Mutating a minibinder against a DivIVA domain-containing protein

A lone tyrosine on a loop is the only aromatic residue at this site on the DivIVA domain-containing protein of Luteipulveratus sp. YIM 133132. Nearby are a helix rich in acidic side chains, several aliphatic residues and a few basic ones. All structures and binding outcomes described here came from computation, not from measurement.

Target sequence: MSLSPEDLIKVELRMGRRGDGYDEVSVDDRLDAVVTAMRASQPYQHLLDPAGLAPAGRWRRGYDRAQVDALLGRLRDEAVHPS

Starting minibinder, 89 residues: MRISPDLVLEMAEVARRVARDEGIFTGPITRAMQSLAEEHEDDEGITRGQFDSLVDRVVEELAAKGQPIRVETARKIFEAAWDEAVAAQ

A model of the two together, with the target as the first chain:
Amino acid sequence: MSLSPEDLIKVELRMGRRGDGYDEVSVDDRLDAVVTAMRASQPYQHLLDPAGLAPAGRWRRGYDRAQVDALLGRLRDEAVHPS
Amino acid sequence: MRISPDLVLEMAEVARRVARDEGIFTGPITRAMQSLAEEHEDDEGITRGQFDSLVDRVVEELAAKGQPIRVETARKIFEAAWDEAVAAQ
């Protein structure tokens, strides 16, 4: 089952440990861009690489890296295997 | 009543959850709440009036991202986060 734009907007990401997560704004902006592209029926696979996500600062919690990586990976897999 | 900047960052999860339920982008919410916490990191806490300044910031940024919402909708999001924070005190 593929994720819809609405599913992606509603995804809940757990906070990681301090110094061990992705910057929250970086992730939220990326996911907002994916949703926008999905709704506009535009290509979004180029947005699914975690390489451009900023790390959270050493003193701040960010989103859990494993959850973000898994979400983006799921989106990549769904883009390759459309139903 | 005053809340700590660290609590504001934790409240962001509540605000994002409420916004997500309404189909509203969360990037502007996260950015505004992080900025507010940073603006007041050395203060004795954040007042409700300072917290309410988030409403206009978020409405403006959402409109720029193509998702204009009513001020009342944004206020509802931040009131939910504030009410949960007060209950936890």

The starting design could not be placed on the target with confidence. Each mutant was made from the current lead, the best design up to that point, and compared with it. Mutations always refer to the binder.

Mutant 1. Q34E reduced predicted binding relative to the starting design. It put a negative charge on the binder's second helix, which might suit an acidic site poorly. Neither design had a reliable placement, however, so no contact could confirm that reading. The mutation was dropped.

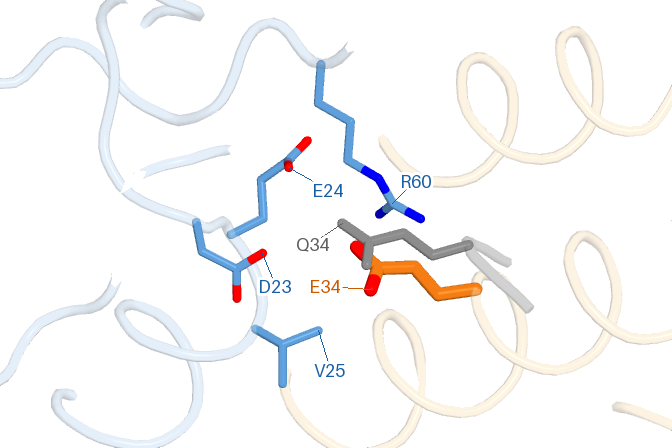
Q34E with target D23, E24, V25 and R60; in all close-ups the old side chain is gray, the new one orange and the target's residues blue. Each close-up shows one of several predicted models, with close polar atoms joined by dashes; the description keeps to bonds found in a majority of the models.

Mutant 2. In silico, T26I left affinity for the target about the same. Isoleucine kept the branched shape of this second-helix threonine but replaced its hydroxyl with hydrocarbon. The binding mode stayed uncertain, and the starting design remained the current lead.

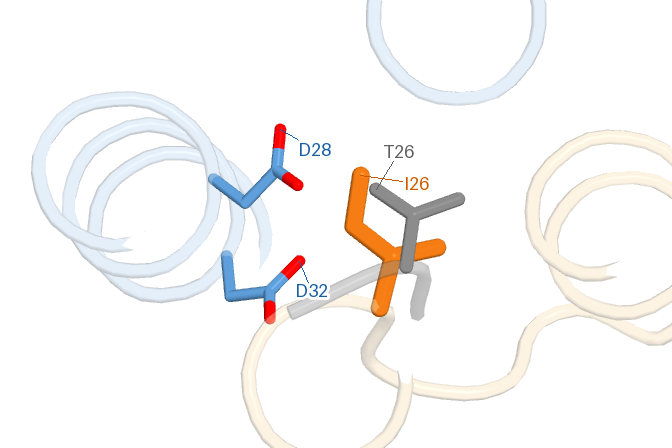
T26I with target D28 and D32.

Mutant 3. With F25M, predicted binding improved. The binder now had a credible placement, in which M25, on the loop before the second helix, rested against target D32 and V35. A flexible, unbranched side chain may have fitted this partly polar surface more easily than a rigid ring, though the phenylalanine had no dependable contacts for comparison. This mutant became the current lead.

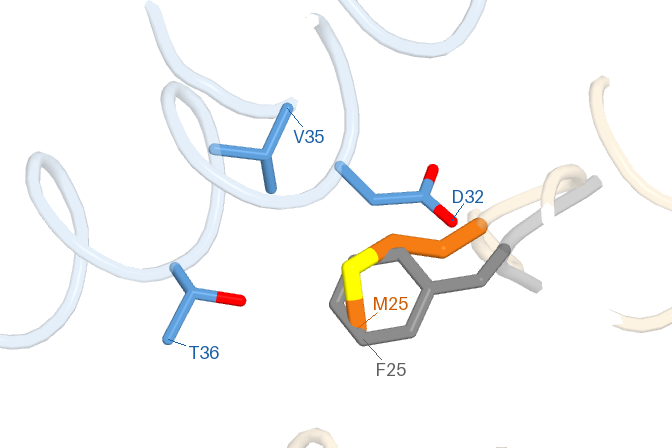
F25M with target D32, V35 and T36.

Mutant 4. The outcome of R31Q was a large loss of predicted binding. From the second helix, R31 had lain against target V25 and formed a salt bridge with target D29. Glutamine could offer hydrogen bonds but no charge, and the complex became uncertain, suggesting that the ion pair helped hold it in place. R31 was kept.

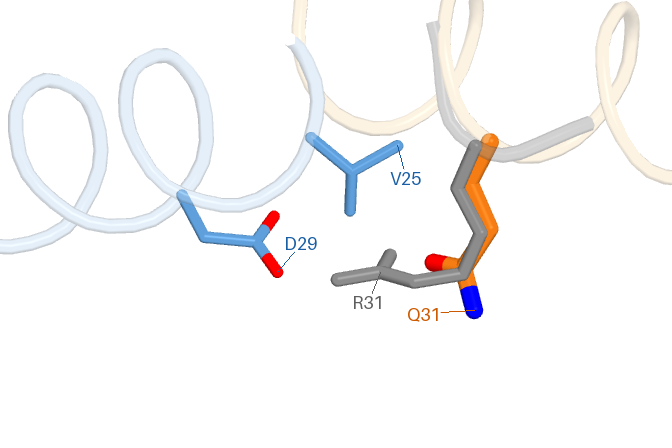
R31Q with target V25 and D29.

Mutant 5. Q67G made modelled binding much weaker. Q67, in the loop after the third helix, had only grazed target R39, yet the glycine mutant had no trustworthy placement. So light a contact did not explain the loss; added loop flexibility was one possibility. The mutation was discarded.

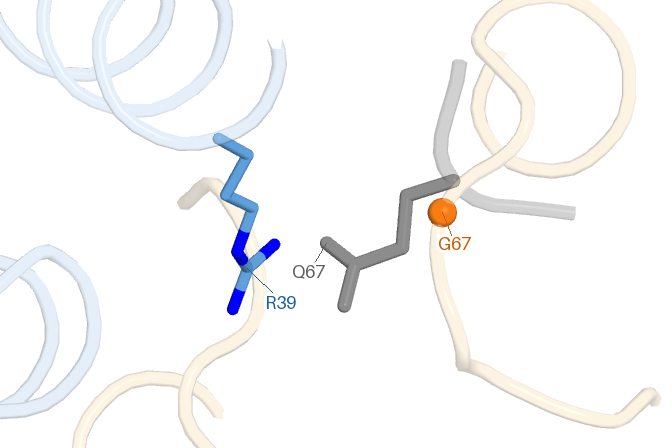
Q67G, laid onto the earlier design's pose, with target R39.

Mutant 6. According to the model, T26P likely diminished binding by a wide margin. T26 had hydrogen-bonded to target D28 and made a backbone hydrogen bond to target D32. Proline has neither a hydroxyl nor a backbone NH, and it constrains the chain. Any of these differences could have unsettled the start of the second helix, and the binder lost its defined position. The current lead stood.

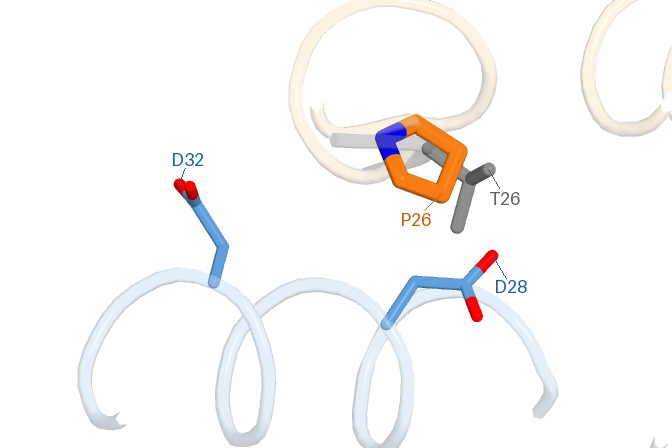
T26P with target D28 and D32.

Mutant 7. L9I/K65R sharply reduced predicted binding, leaving no reliable complex. L9, in the first helix, had made no lasting contact with the target. K65, in the third, had formed salt bridges with target D29 and D32, leaned on D32 and made a backbone hydrogen bond to target T36. Arginine's broader head might have fitted poorly there, or isoleucine might have disturbed the binder's own fold. The two effects could not be separated, and neither mutation was kept.

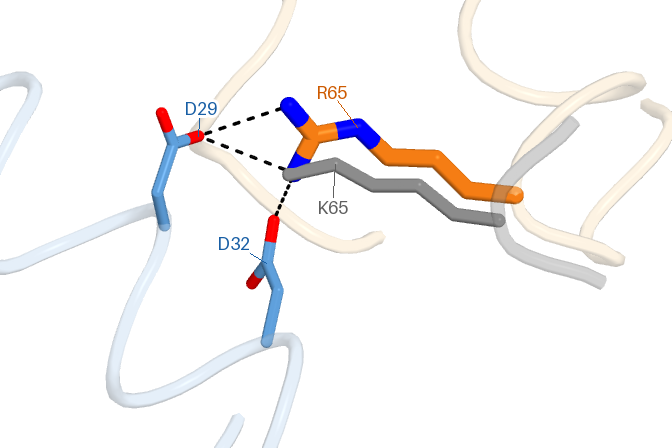
K65R with target D29 and D32.

Mutant 8. In silico, E41I/K65A lowered affinity for the target. Loop position 41 had no persistent target contact with either side chain. A65 merely brushed target T36, both of the lysine's salt bridges were gone, and binder Q34 no longer lay against target V25. Losing the charge beside two aspartates was the likelier cause, although E41I could have contributed. Both were set aside.

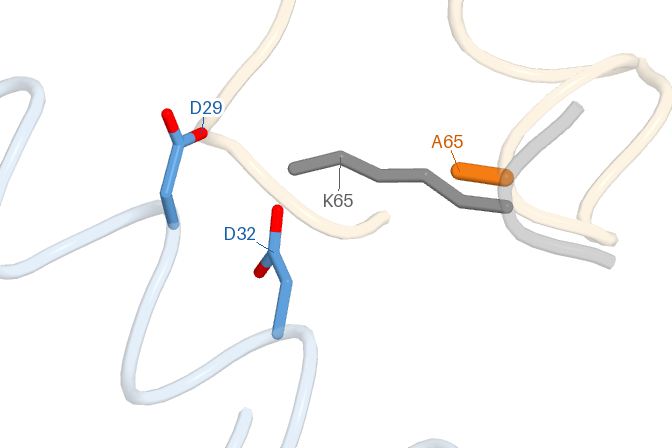
K65A with target D29 and D32.

Mutant 9. With R31S, predicted binding deteriorated badly. Serine was uncharged and much too short to stand in for arginine against target V25 and D29, and the binder's placement became doubtful. As with glutamine, polarity alone seemed insufficient. R31 stayed.

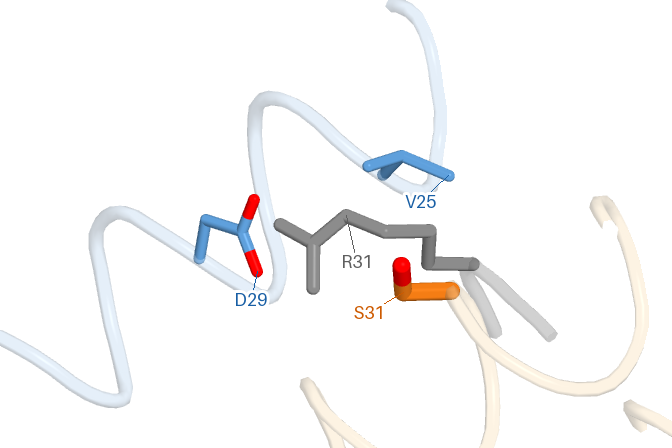
R31S with target V25 and D29.

Mutant 10. The outcome of G23K was a steep fall in computed binding. G23, in the loop after the first helix, had made glancing contact with target I9 and R39, while the lysine mutant could not be placed reliably. Lysine may have brought unwelcome bulk and charge near R39, or the turn may have needed glycine's backbone freedom. Glycine was retained.

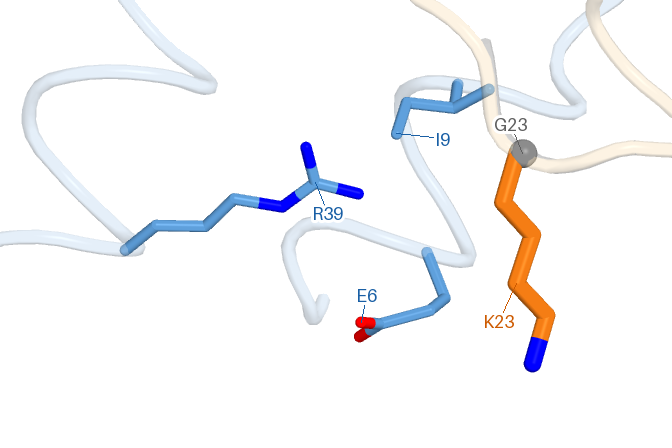
G23K with target E6, I9 and R39.

Mutant 11. R20N made predicted binding far weaker. R20 had stretched from the first helix to lie along target I9 and K10 and hydrogen-bond to the tyrosine, target Y63. Asparagine probably lacked the reach to do both jobs, and no dependable complex emerged. The current lead was unchanged.

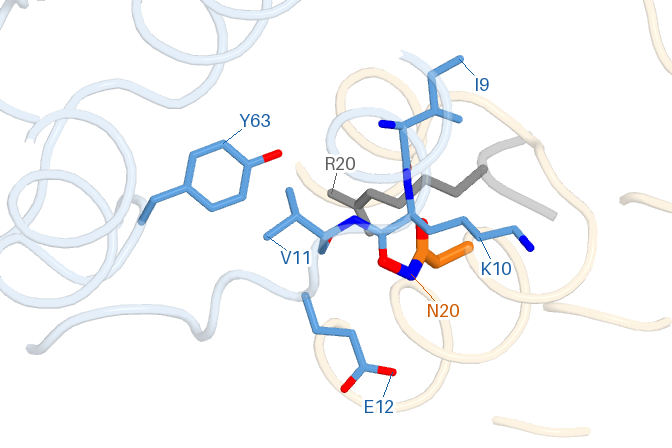
R20N with target I9, K10, V11, E12 and Y63.

Mutant 12. By the model's account, I24V likely diminished binding severely. This loop isoleucine had only skimmed target I9, yet removing one methylene left the binding mode unresolved. The contacts did not explain so large an effect, and the mutation was dropped.

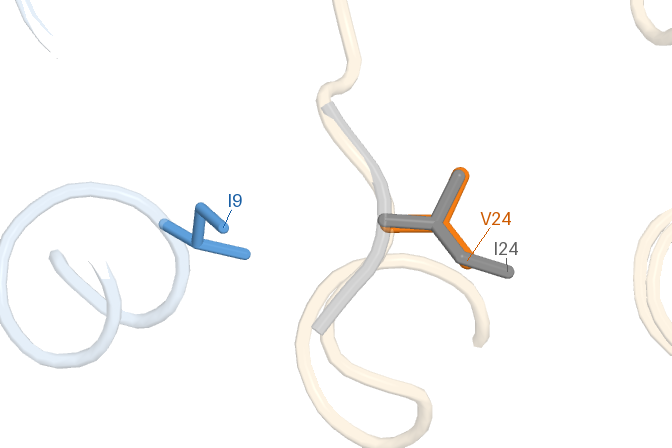
I24V with target I9.

Mutant 13. I24N greatly reduced predicted binding. A polar amide replaced the hydrocarbon that had grazed target I9, and the binder again lacked a clear position. Together with the valine result, this suggested that isoleucine's size and shape might support the binder's loop next to M25. I24 was kept.

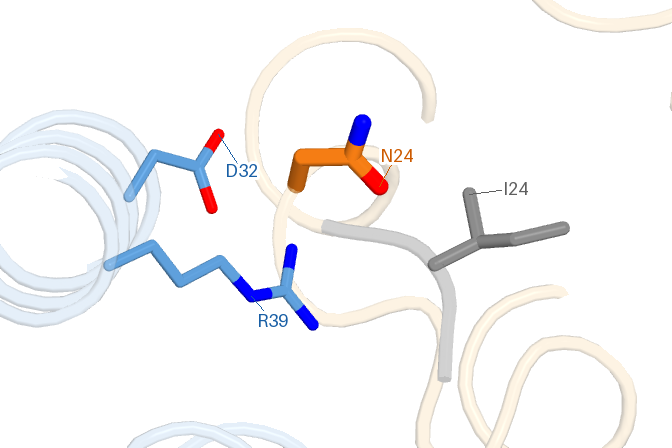
I24N, laid onto the earlier design's pose, with target D32 and R39.

Mutant 14. In silico, R31H lowered affinity considerably, and the placement was no longer credible. Histidine is shorter than arginine and mostly uncharged at neutral pH, making it a poor salt-bridge partner for target D29. Glutamine, serine and histidine thus all pointed to a need for length and positive charge over target V25 and D29. The F25M design remained the current lead.

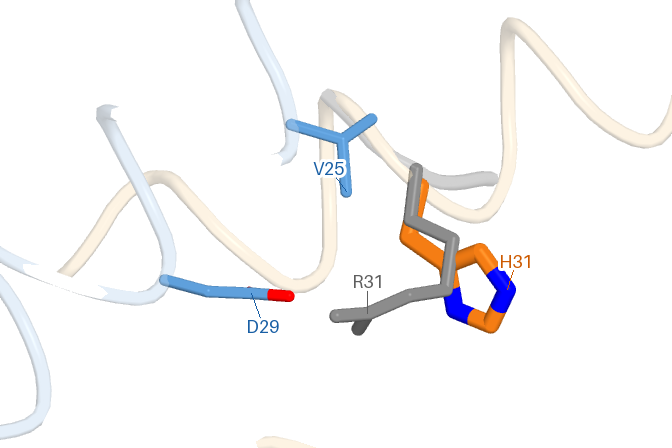
R31H with target V25 and D29.

Mutant 15. With T30S, predicted binding improved greatly. On the second helix, S30 preserved the threonine's hydrogen bond to target D28 and its contacts with target E24 and V25, and now also nestled against D28. Removing a methyl group may have let the helix sit closer while keeping the useful hydroxyl. Elsewhere, binder R16 gave up a salt bridge with target E24 and came to rest on target Y63, and binder Q34 gained a hydrogen bond to target D23. Binder R20 lost its contact with target I9, and binder K65 its backbone hydrogen bond to target T36. This mutant became the current lead.

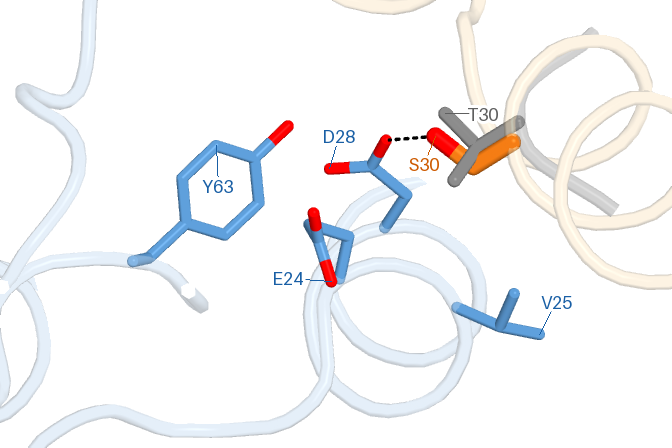
T30S with target E24, V25, D28 and Y63.

Mutant 16. The outcome of T26V/Q34R was a gain in predicted binding. V26 traded the threonine's hydrogen bond to target D28 for packing against that residue. Q34 had hydrogen-bonded to target D23 and lain against target V25 and R60. R34 kept the V25 contact and formed salt bridges with target D23 and E24, at the price of a like charge near R60. Binder R20 gained a salt bridge with target D28, and binder K65 recovered its bond to target T36. Binder E13 and R16 lost their packing against target M15 and Y63, respectively. The added ion pairs offered a plausible explanation, consistent with the decline seen for Q34E, but neither mutation was tested alone. Both entered the current lead.

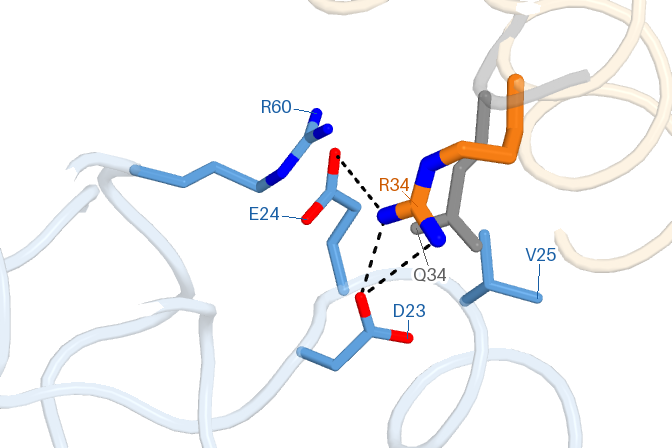
Q34R with target D23, E24, V25 and R60.

Mutant 17. I24K made modelled binding weaker. Like isoleucine, the lysine met target I9 only lightly, and the contact changes lay elsewhere. Binder M25 left target I9 and gained target T36, while binder K65 lost its salt bridge with target D29 and its packing against target D32. New contacts between binder E13 and target M15, and a hydrogen bond from binder Q67 to target R39, evidently did not compensate. Position 24 again seemed to act indirectly, by positioning other residues. The mutation was not kept.

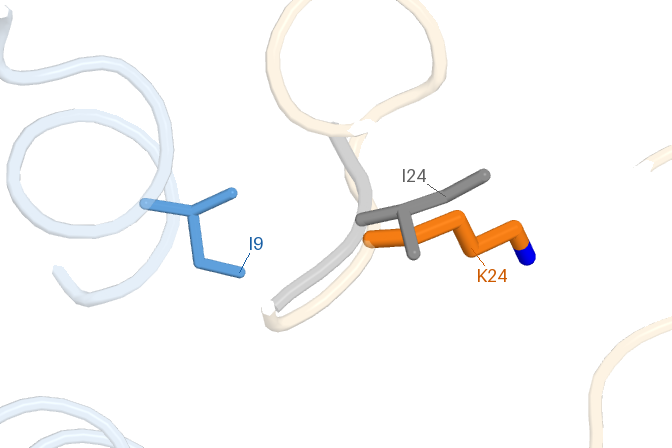
I24K with target I9.

The best design overall was mutant 16, carrying F25M/T26V/T30S/Q34R. Its predicted binding was far better than that of the starting design, and its interface was modelled with confidence.

Final sequence: MRISPDLVLEMAEVARRVARDEGIMVGPISRAMRSLAEEHEDDEGITRGQFDSLVDRVVEELAAKGQPIRVETARKIFEAAWDEAVAAQ

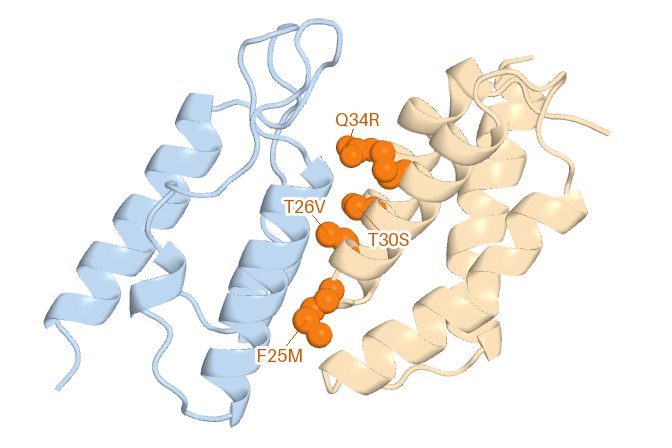
The whole final complex, with the target in pale blue, the binder in pale orange and the side chains that differ from the start as orange spheres.

Against this target, the predictions favored long, positively charged side chains around the acidic stretch. Binder R31 paired with target D29, binder R34 with target D23 and E24, and binder K65 with target D29 and D32. Binder R20 paired with target D28 and also hydrogen-bonded to the backbone of target V11 and, along with binder R16, to target Y63.

Between these charges, the predictions favored a close fit. A small hydroxyl side chain suited binder position 30, against target V25 and D28, and a flexible methionine suited position 25, over target I9, D32 and V35. Binder V26 was accommodated against target D28, while the backbone of binder G27 hydrogen-bonded to target D32.

The models argued against shorter, neutral residues at binder positions 20 and 31, an acid at 34 and proline at 26. They also favored leaving binder G23, I24 and Q67 alone, despite their slight contact with the target. Lysine looked the safest choice at binder position 65, though its replacements were only tested alongside other mutations.